# A nanobody on the helix face of a response regulatory domain

The nanobody covers a largely nonpolar surface, made of one side of a helix, a neighbouring loop and the start of a second helix. This surface belongs to a response regulatory domain-containing protein from an unclassified Nitrososphaerota organism. All structures here are computed, and every verdict on binding is a prediction drawn from a modelled interface, not a measurement.

Target sequence: MPRKKNILLIDPAPAASYMITMILKLNNFDVMPYSDPELAFSDFQKGVYDLILVDLEMKGINGFELYKRMRQIDDKVSVCFMTVLREKHLNEFKSSFPTFPSTRLVEKPVGTEDLLEILRLNLVDSE

Starting nanobody: DVQLVESGGGLVQPGGSLRLSCAASESSIGSSFAAWYRQGPGEQRELVAVIDDGDIAGYADSVKGRFTISRDNAKNMVYLLMSNLRPEDTAVYYCNRVSNGPWGQGTQVTVSS

In silico complex, binder last:
Amino acid sequence: MPRKKNILLIDPAPAASYMITMILKLNNFDVMPYSDPELAFSDFQKGVYDLILVDLEMKGINGFELYKRMRQIDDKVSVCFMTVLREKHLNEFKSSFPTFPSTRLVEKPVGTEDLLEILRLNLVDSE
Amino acid sequence: DVQLVESGGGLVQPGGSLRLSCAASESSIGSSFAAWYRQGPGEQRELVAVIDDGDIAGYADSVKGRFTISRDNAKNMVYLLMSNLRPEDTAVYYCNRVSNGPWGQGTQVTVSS
């Protein structure tokens, strides 16, 4: 049987966190949701997660830098960044991750089927 | 951002029903998740219900079985059907695209005998 993929969700918005968690669980993912990125980093352990799904509109922390720090702990975990302000983040995204496909920076709003497609693309993008 | 406008609030007796509406002036709210929040007197705003771009919905425990969130993508509308209303449901109700702002004026629901 294929093992469930385990998603770390970091999103401070309660409605987004609740809906995304519910959608992913209904589609055979395990999900650990965090509203507090500092707690998410403090709890972060190597080998636990297959993908980090992180909202960029977080107070007090840069989501690109958060992922870079997490990669120093687990160099195999993948990421998808979500934002309502894609144009604001695009230059920093390209500068920070010049080899990443643009599909790892996702503009909200995103529907259910688009969210699932994004996850499938990023979960098989391990080379 | 898209301007979202809440309507349908009013004064209702306990046990009554209301349907709230959330309309976008120009956006395709139909391609996004949507949520209803409420804020009672002296309280913090709290999540009430959430819906994806189809019919997958979630509810706060305090309203499960009494409230139904729904959407009509052809009309670019999201609804909250509130049944069996209680005085503790008295609040200003806000709709949002599953973010913590910006917030509109909301629509007042008052449940009183």
């Amino acid at each position: 049987m294929p093992r469930k993929k385990n998603i770390l969700l970091i999103d401070p918005a309660p409605a987004a966190s609740y809906m995304i968690t519910m959608i992913l669980k209904l589609n055979n993912f395990d999900v650990m949701p965090y509203s507090d990125p500092e707690l998410a980093f403090s709890d972060f352990q190597k080998g636990v997660y297959d993908l980090i799904l992180v909202d960029l509109e977080m107070k007090g922390i840069n989501g690109f830098e958060l992922y870079k720090r997490m990669r120093q702990i687990d160099d195999k975990v993948s990421v998808c960044f979500m934002t309502v302000l894609r144009e604001k983040h695009l230059n920093e995204f390209k500068s920070s991750f010049p080899t990443f496909p643009s599909t790892r920076l996702v503009e909200k709003p995103v529907g259910t089927e688009d969210l699932l497609e994004i996850l499938r693309l990023n979960l098989v993008d391990s080379e | 951002d898209v301007q979202l406008v809440e309507s349908g609030g009013g004064l209702v007796q306990p046990g009554g029903s209301l349907r709230l509406s959330c309309a976008a002036s120009e956006s395709s709210i139909g391609s996004s998740f949507a949520a209803w929040y409420r804020q009672g007197p002296g309280e913090q705003r709290e999540l009430v219900a959430v819906i994806d771009d189809g019919d997958i919905a979630g509810y706060a425990d305090s309203v499960k079985g009494r409230f139904t969130i729904s959407r009509d993508n052809a009309k670019n509308m999201v609804y909250l059907l509130m049944s069996n209303l209680r005085p503790e449901d008295t609040a200003v109700y806000y709709c949002n695209r599953v973010s913590n702002g910006p917030w509109g004026q909301g629509t007042q629901v008052t449940v009183s005998s």

Numbering runs sequentially along each chain, not by an antibody scheme. Each candidate is made from the best design so far, called the parent, and compared with it. All edits are to the binder.

## CDR2 and the helix face

What happens when CDR2 takes I56->V and Y59->F?

Prediction: Computed binding goes down, and the model finds no reliable placement. In the parent, binder I56 rests against target M22 and L26, and valine may be too short to do the same. Binder Y59 hydrogen-bonds to target Y18 through its backbone, which phenylalanine retains, so its edit has no obvious cost.

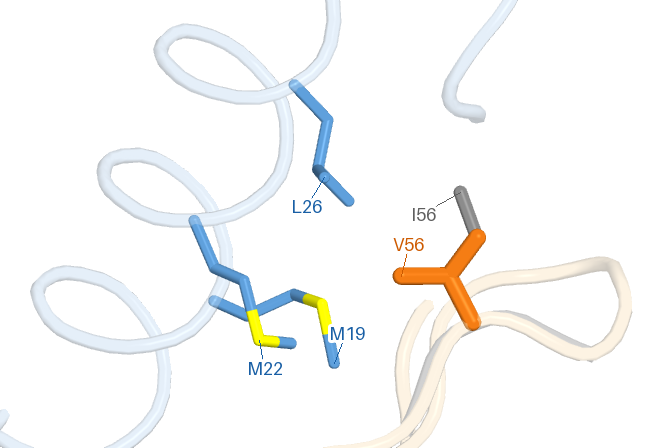
I56->V near target M19, M22 and L26, with the old side chain gray, the new one orange and target residues blue. Here and below, any dashes link polar atoms that lie close in one sampled model; the text counts only contacts that most of the models share.

How does the binder respond to I51->L and D52->E in CDR2?

Prediction: Computed binding goes down sharply, leaving the pose uncertain. Binder I51 only grazes target M19, whereas D52 lies against it and hydrogen-bonds to target T112. Glutamate keeps the charge but may overshoot that partner.

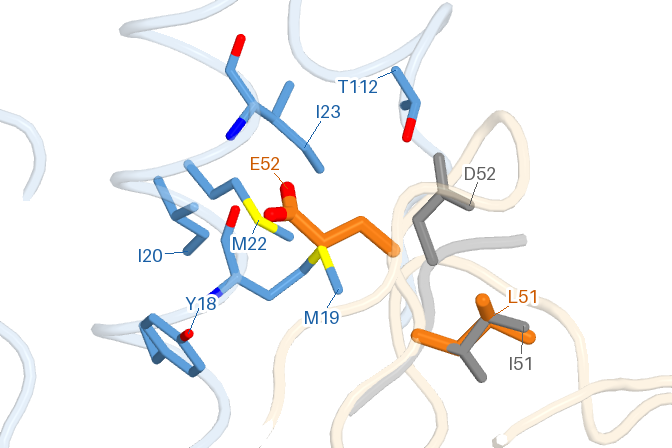
D52->E and I51->L laid onto the parent's pose, near target M19, I23 and T112.

What if I51->L is paired with S31->G in CDR1?

Prediction: There is a large drop in computed binding, with no dependable pose. Binder S31 merely brushes target V110 and G111, so contacts explain little. Glycine could loosen CDR1, or the repeated leucine could disturb the packing beneath CDR2.

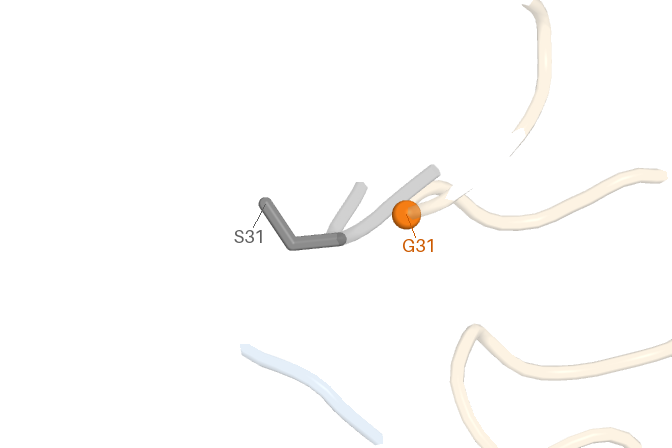
S31->G, with no target residue close enough to be drawn.

What follows from I56->L in CDR2 and V98->K in CDR3?

Prediction: Computed binding goes far down, and the binder cannot be placed with confidence. Binder V98 sits against target A15 and A16, small nonpolar residues that offer nothing to a lysine's charge. Leucine also changes the shape presented to target M22 and L26, so either edit could be responsible.

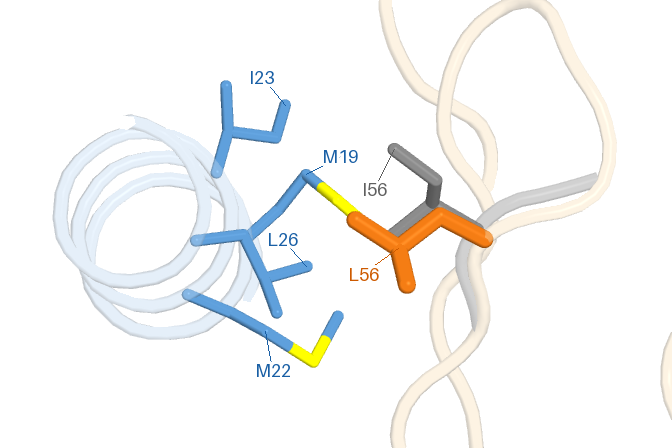
I56->L laid onto the parent's pose, near target M19, M22, I23 and L26.

Where do V50->I and A57->F in CDR2 take the design?

Prediction: They take computed binding steeply down, and no clear pose emerges. Binder V50 nestles among target A15, Y18 and M19, while A57 just reaches target M22. Both edits add bulk, which may crowd the helix.

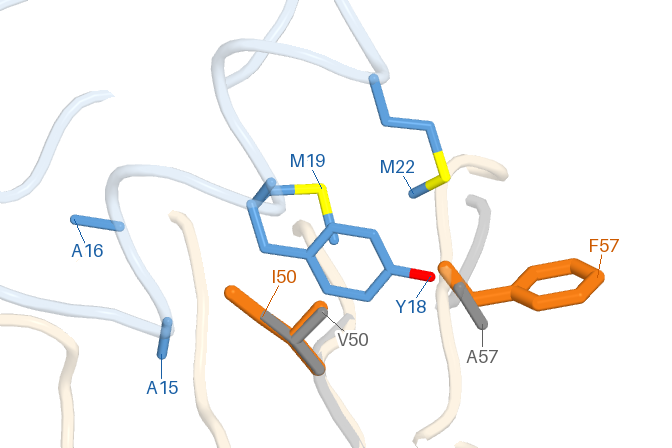
V50->I and A57->F laid onto the parent's pose, near target A15, Y18, M19 and M22.

## Around target M19 and the CDR1 edge

What is the effect of D52->N with G58->N in CDR2?

Prediction: Computed binding goes down by a wide margin, without a trustworthy pose. Asparagine at 52 removes the charge from the group that bonds to target T112 but keeps its bulk. At 58, it adds a polar side chain where glycine skims target Y18 and M22, possibly a poor match for that nonpolar surface.

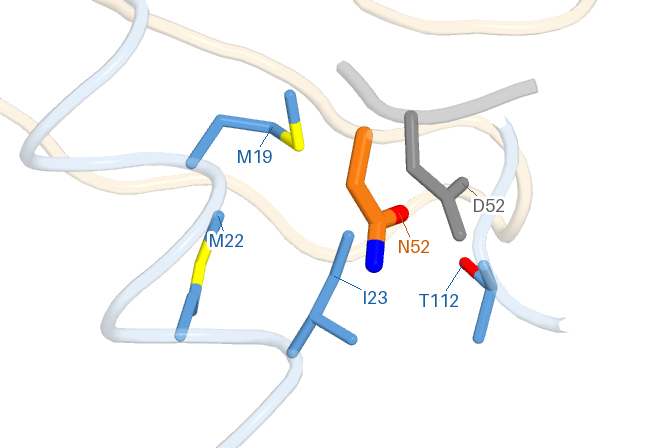
D52->N near target M19, M22, I23 and T112.

How does a candidate with D52->S in CDR2 and N100->G in CDR3 fare?

Prediction: Computed binding goes up, and this candidate becomes the parent. Binder S52 still touches target M19 but gives up the hydrogen bond to T112, and G100 loses asparagine's contact with target A13. In the framework, Y37 loses its contact and hydrogen bond with target A15, and L47 leaves target Y18.

These losses do not explain the gain. A small, uncharged residue may sit more comfortably beside the methionine, or glycine may relax CDR3, but neither edit is tested alone.

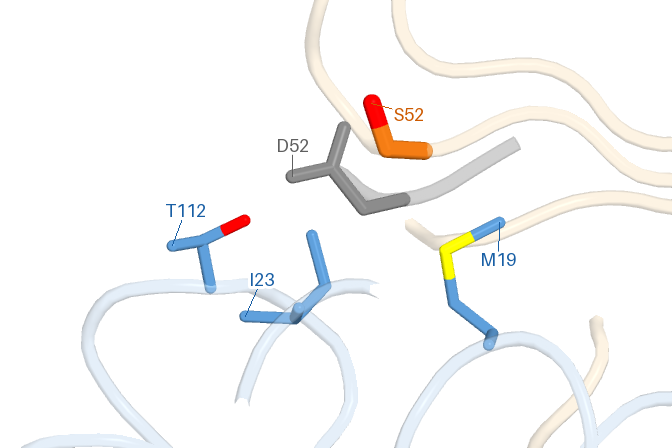
D52->S near target M19, I23 and T112.

What do V50->S, S52->T and G58->S do to CDR2?

Prediction: Computed binding goes down heavily, and the pose becomes unreliable. Serine at 50 replaces a nonpolar contact with target Y18 and M19 with a smaller, polar group. Threonine at 52 adds a branch beside M19, and serine at 58 adds a hydroxyl near Y18. Any of these could spoil the fit.

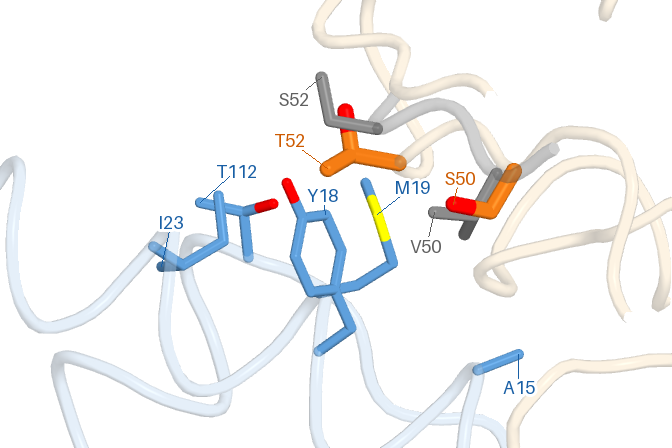
V50->S and S52->T near target A15, Y18, M19 and T112.

What comes of S28->T, S31->N and A34->M in CDR1?

Prediction: Computed binding goes up, so all three edits pass into the new parent. Binder positions 28 and 34 make no lasting target contact before or after. N31 brushes target V110 and G111, where serine brushed only V110. So small a change hardly explains the result, and the edits may instead help shape CDR1.

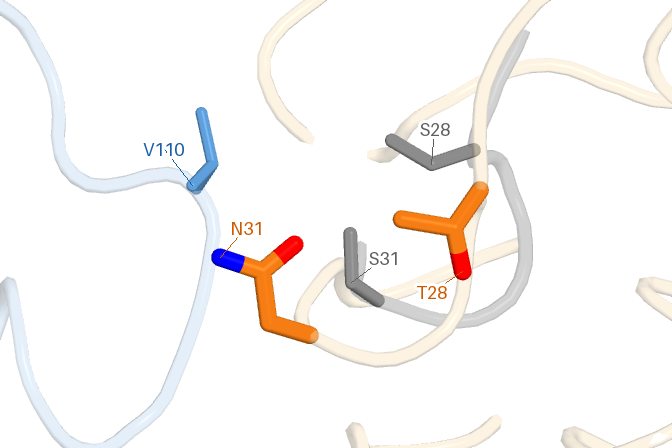
S31->N and S28->T, with target V110.

How does the interface take V50->L and I56->F in CDR2?

Prediction: A steep fall in computed binding follows, with no settled pose. In this parent, binder V50 meets target Y18 and M19, and I56 meets target L26. Both replacements are nonpolar but larger and differently branched, which suggests that shape matters here as well as hydrophobicity.

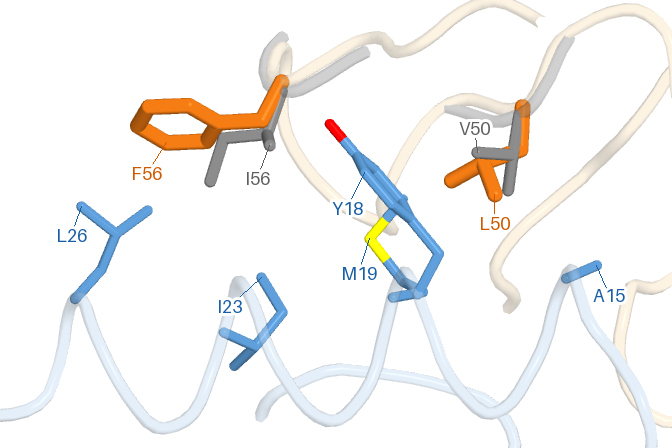
I56->F and V50->L laid onto the parent's pose, near target Y18, M19, I23 and L26.

## CDR3 and the flank of CDR2

What results from S52->G in CDR2 and V98->M in CDR3?

Prediction: Computed binding goes down a long way, and the placement is uncertain. Glycine removes the side chain that touches target M19 and makes the loop more flexible. Methionine puts a mobile chain where valine meets target A15 and A16, so both edits may make the binding surface less well defined.

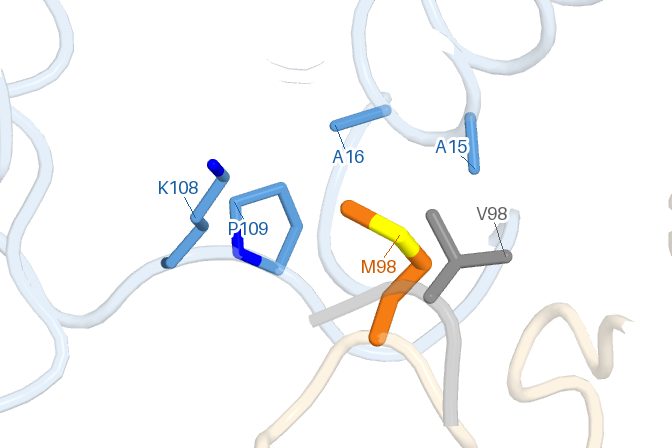
V98->M laid onto the parent's pose, near target A15, A16, K108 and P109.

What happens with I56->Y and G58->L in CDR2, plus V98->P in CDR3?

Prediction: Computed binding goes down, although a pose is still modelled. Binder Y56 spreads from target L26 onto M19, M22 and I23, L58 lies against target Y18, M19 and M22, and P98 keeps valine's contacts with A15 and A16.

In CDR1, N31 gains target P109 and G111, and F33 gains target I20. However, F33 loses contact with target V110 and G111, along with its backbone hydrogen bond to V110. The extra bulk along the helix may cost the binder its hold on this loop.

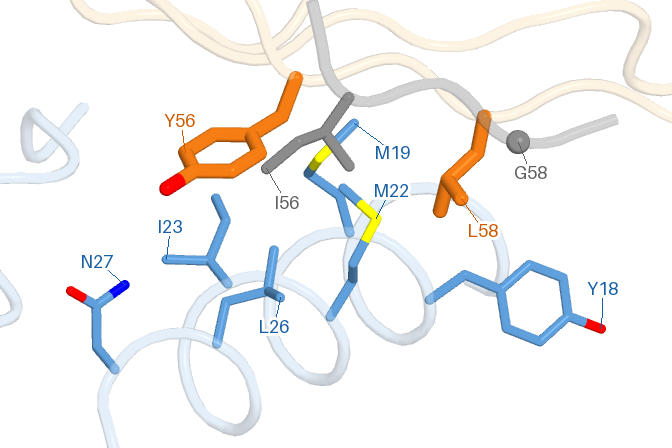
I56->Y and G58->L near target Y18, M19, M22, I23 and L26.

How do S52->P and G58->V in CDR2 compare with the parent?

Prediction: They send computed binding far down, and the model cannot settle on a placement. Proline constrains the backbone beside target M19, and valine adds a branched side chain where glycine just reaches target Y18. Either might distort CDR2.

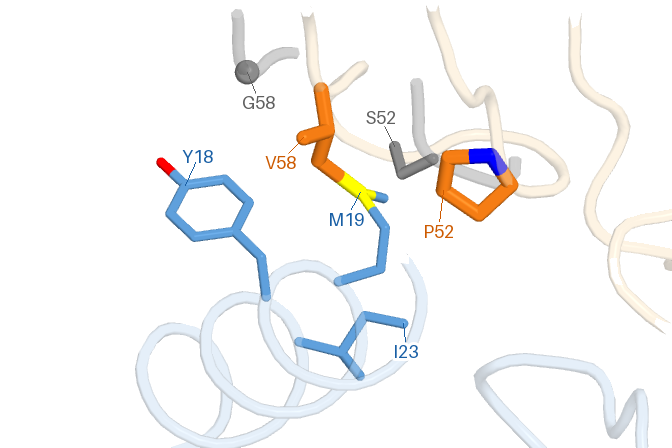
G58->V and S52->P near target Y18, M19 and I23.

What is the outcome of D55->G in CDR2 and V98->Y in CDR3?

Prediction: Computed binding goes up, making this candidate the parent. Binder position 55 has no stable target contact in either form. Y98 keeps target A16, leaves A15 and reaches K108 and P109, whose nonpolar carbons can suit a flat ring.

Binder F33 also gains target P109, and I56 moves from target L26 to M19 and I23. Meanwhile L47 loses target P14, and V50 loses target Y18. The tyrosine's reach to the loop is a plausible cause of the gain, but glycine may contribute by letting CDR2 resettle.

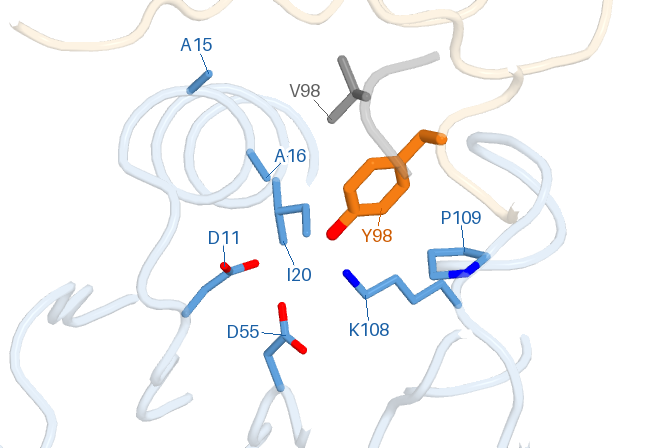
V98->Y near target A15, A16, K108 and P109.

What follows when G30->S, I56->L and S99->D change all three loops?

Prediction: Computed binding goes down, and the pose shifts. Binder position 30 remains without steady contact. L56 keeps target M19 and M22 but trades I23 for L26. D99 leaves serine's partner, target V110, for V84 and K108, perhaps drawn by the lysine's charge.

Binder S32 gains target P109, Y37 hydrogen-bonds to the backbone of target A15, and L47 regains target P14. Yet F33 loses target P109 and V110, including the backbone hydrogen bond, a loss that again accompanies a lower prediction.

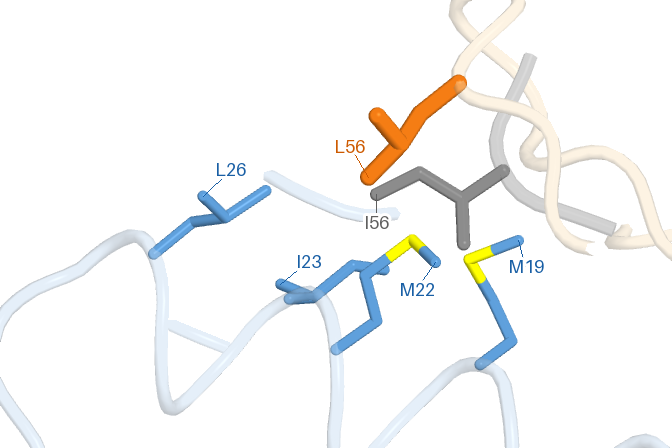
I56->L near target M19, M22, I23 and L26.

What do I56->A and Y59->F in CDR2 bring?

Prediction: The drop in computed binding is large, and no credible pose is found. Alanine removes most of the side chain lying across target M19, M22 and I23. Binder Y59 now only grazes target P14 and A15, so the lost isoleucine is the likelier cause, though the edits are not separated.

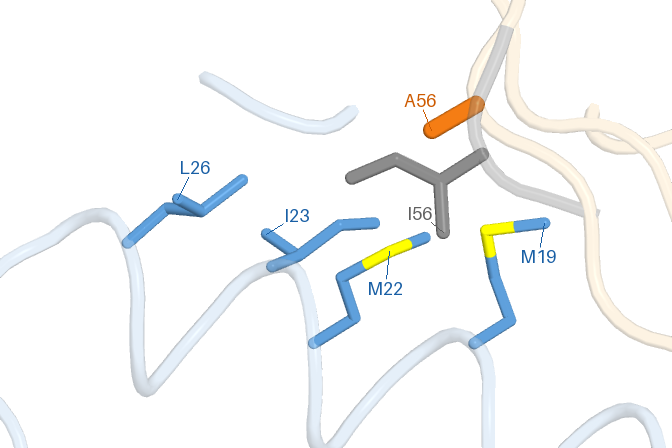
I56->A near target M19, M22, I23 and L26.

## What this surface wants from a binder

The best design carries S28->T, S31->N, A34->M, D52->S, D55->G, V98->Y and N100->G. Its computed binding is far above that of the start, and its interface is modelled with confidence.

Final nanobody: DVQLVESGGGLVQPGGSLRLSCAASESTIGNSFMAWYRQGPGEQRELVAVISDGGIAGYADSVKGRFTISRDNAKNMVYLLMSNLRPEDTAVYYCNRYSGGPWGQGTQVTVSS

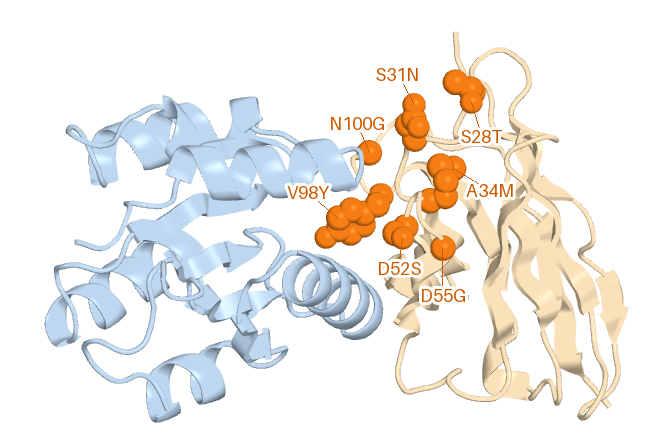
The whole final complex, with the target pale blue, the binder pale orange and side chains that differ from the start as orange spheres.

The predictions favor a binder that holds the helix and the loop together. Binder F33, never edited, bridges them: it contacts target M19, I23 and P109 through T112, and forms a backbone hydrogen bond with V110. Aromatic Y98 spans target A16, K108 and P109, small S99 meets V110, and D53 hydrogen-bonds to T112.

Along the helix, the predictions favor compact side chains around target M19: nonpolar, branched V50 and I56, with a small, neutral S52 and no side chain at 58. Framework L47 covers target A15 and A16, and framework D61 touches P14.

Every candidate that replaces V50, I51, I56, G58 or Y59, or changes S52 further, has lower computed binding, as do those with lysine, methionine or proline at 98. Because edits always come in groups, these are cautions rather than verdicts on single residues. The predictions argue against adding bulk to CDR2's contact face, and against gaining contacts elsewhere at the expense of F33's hold on target V110.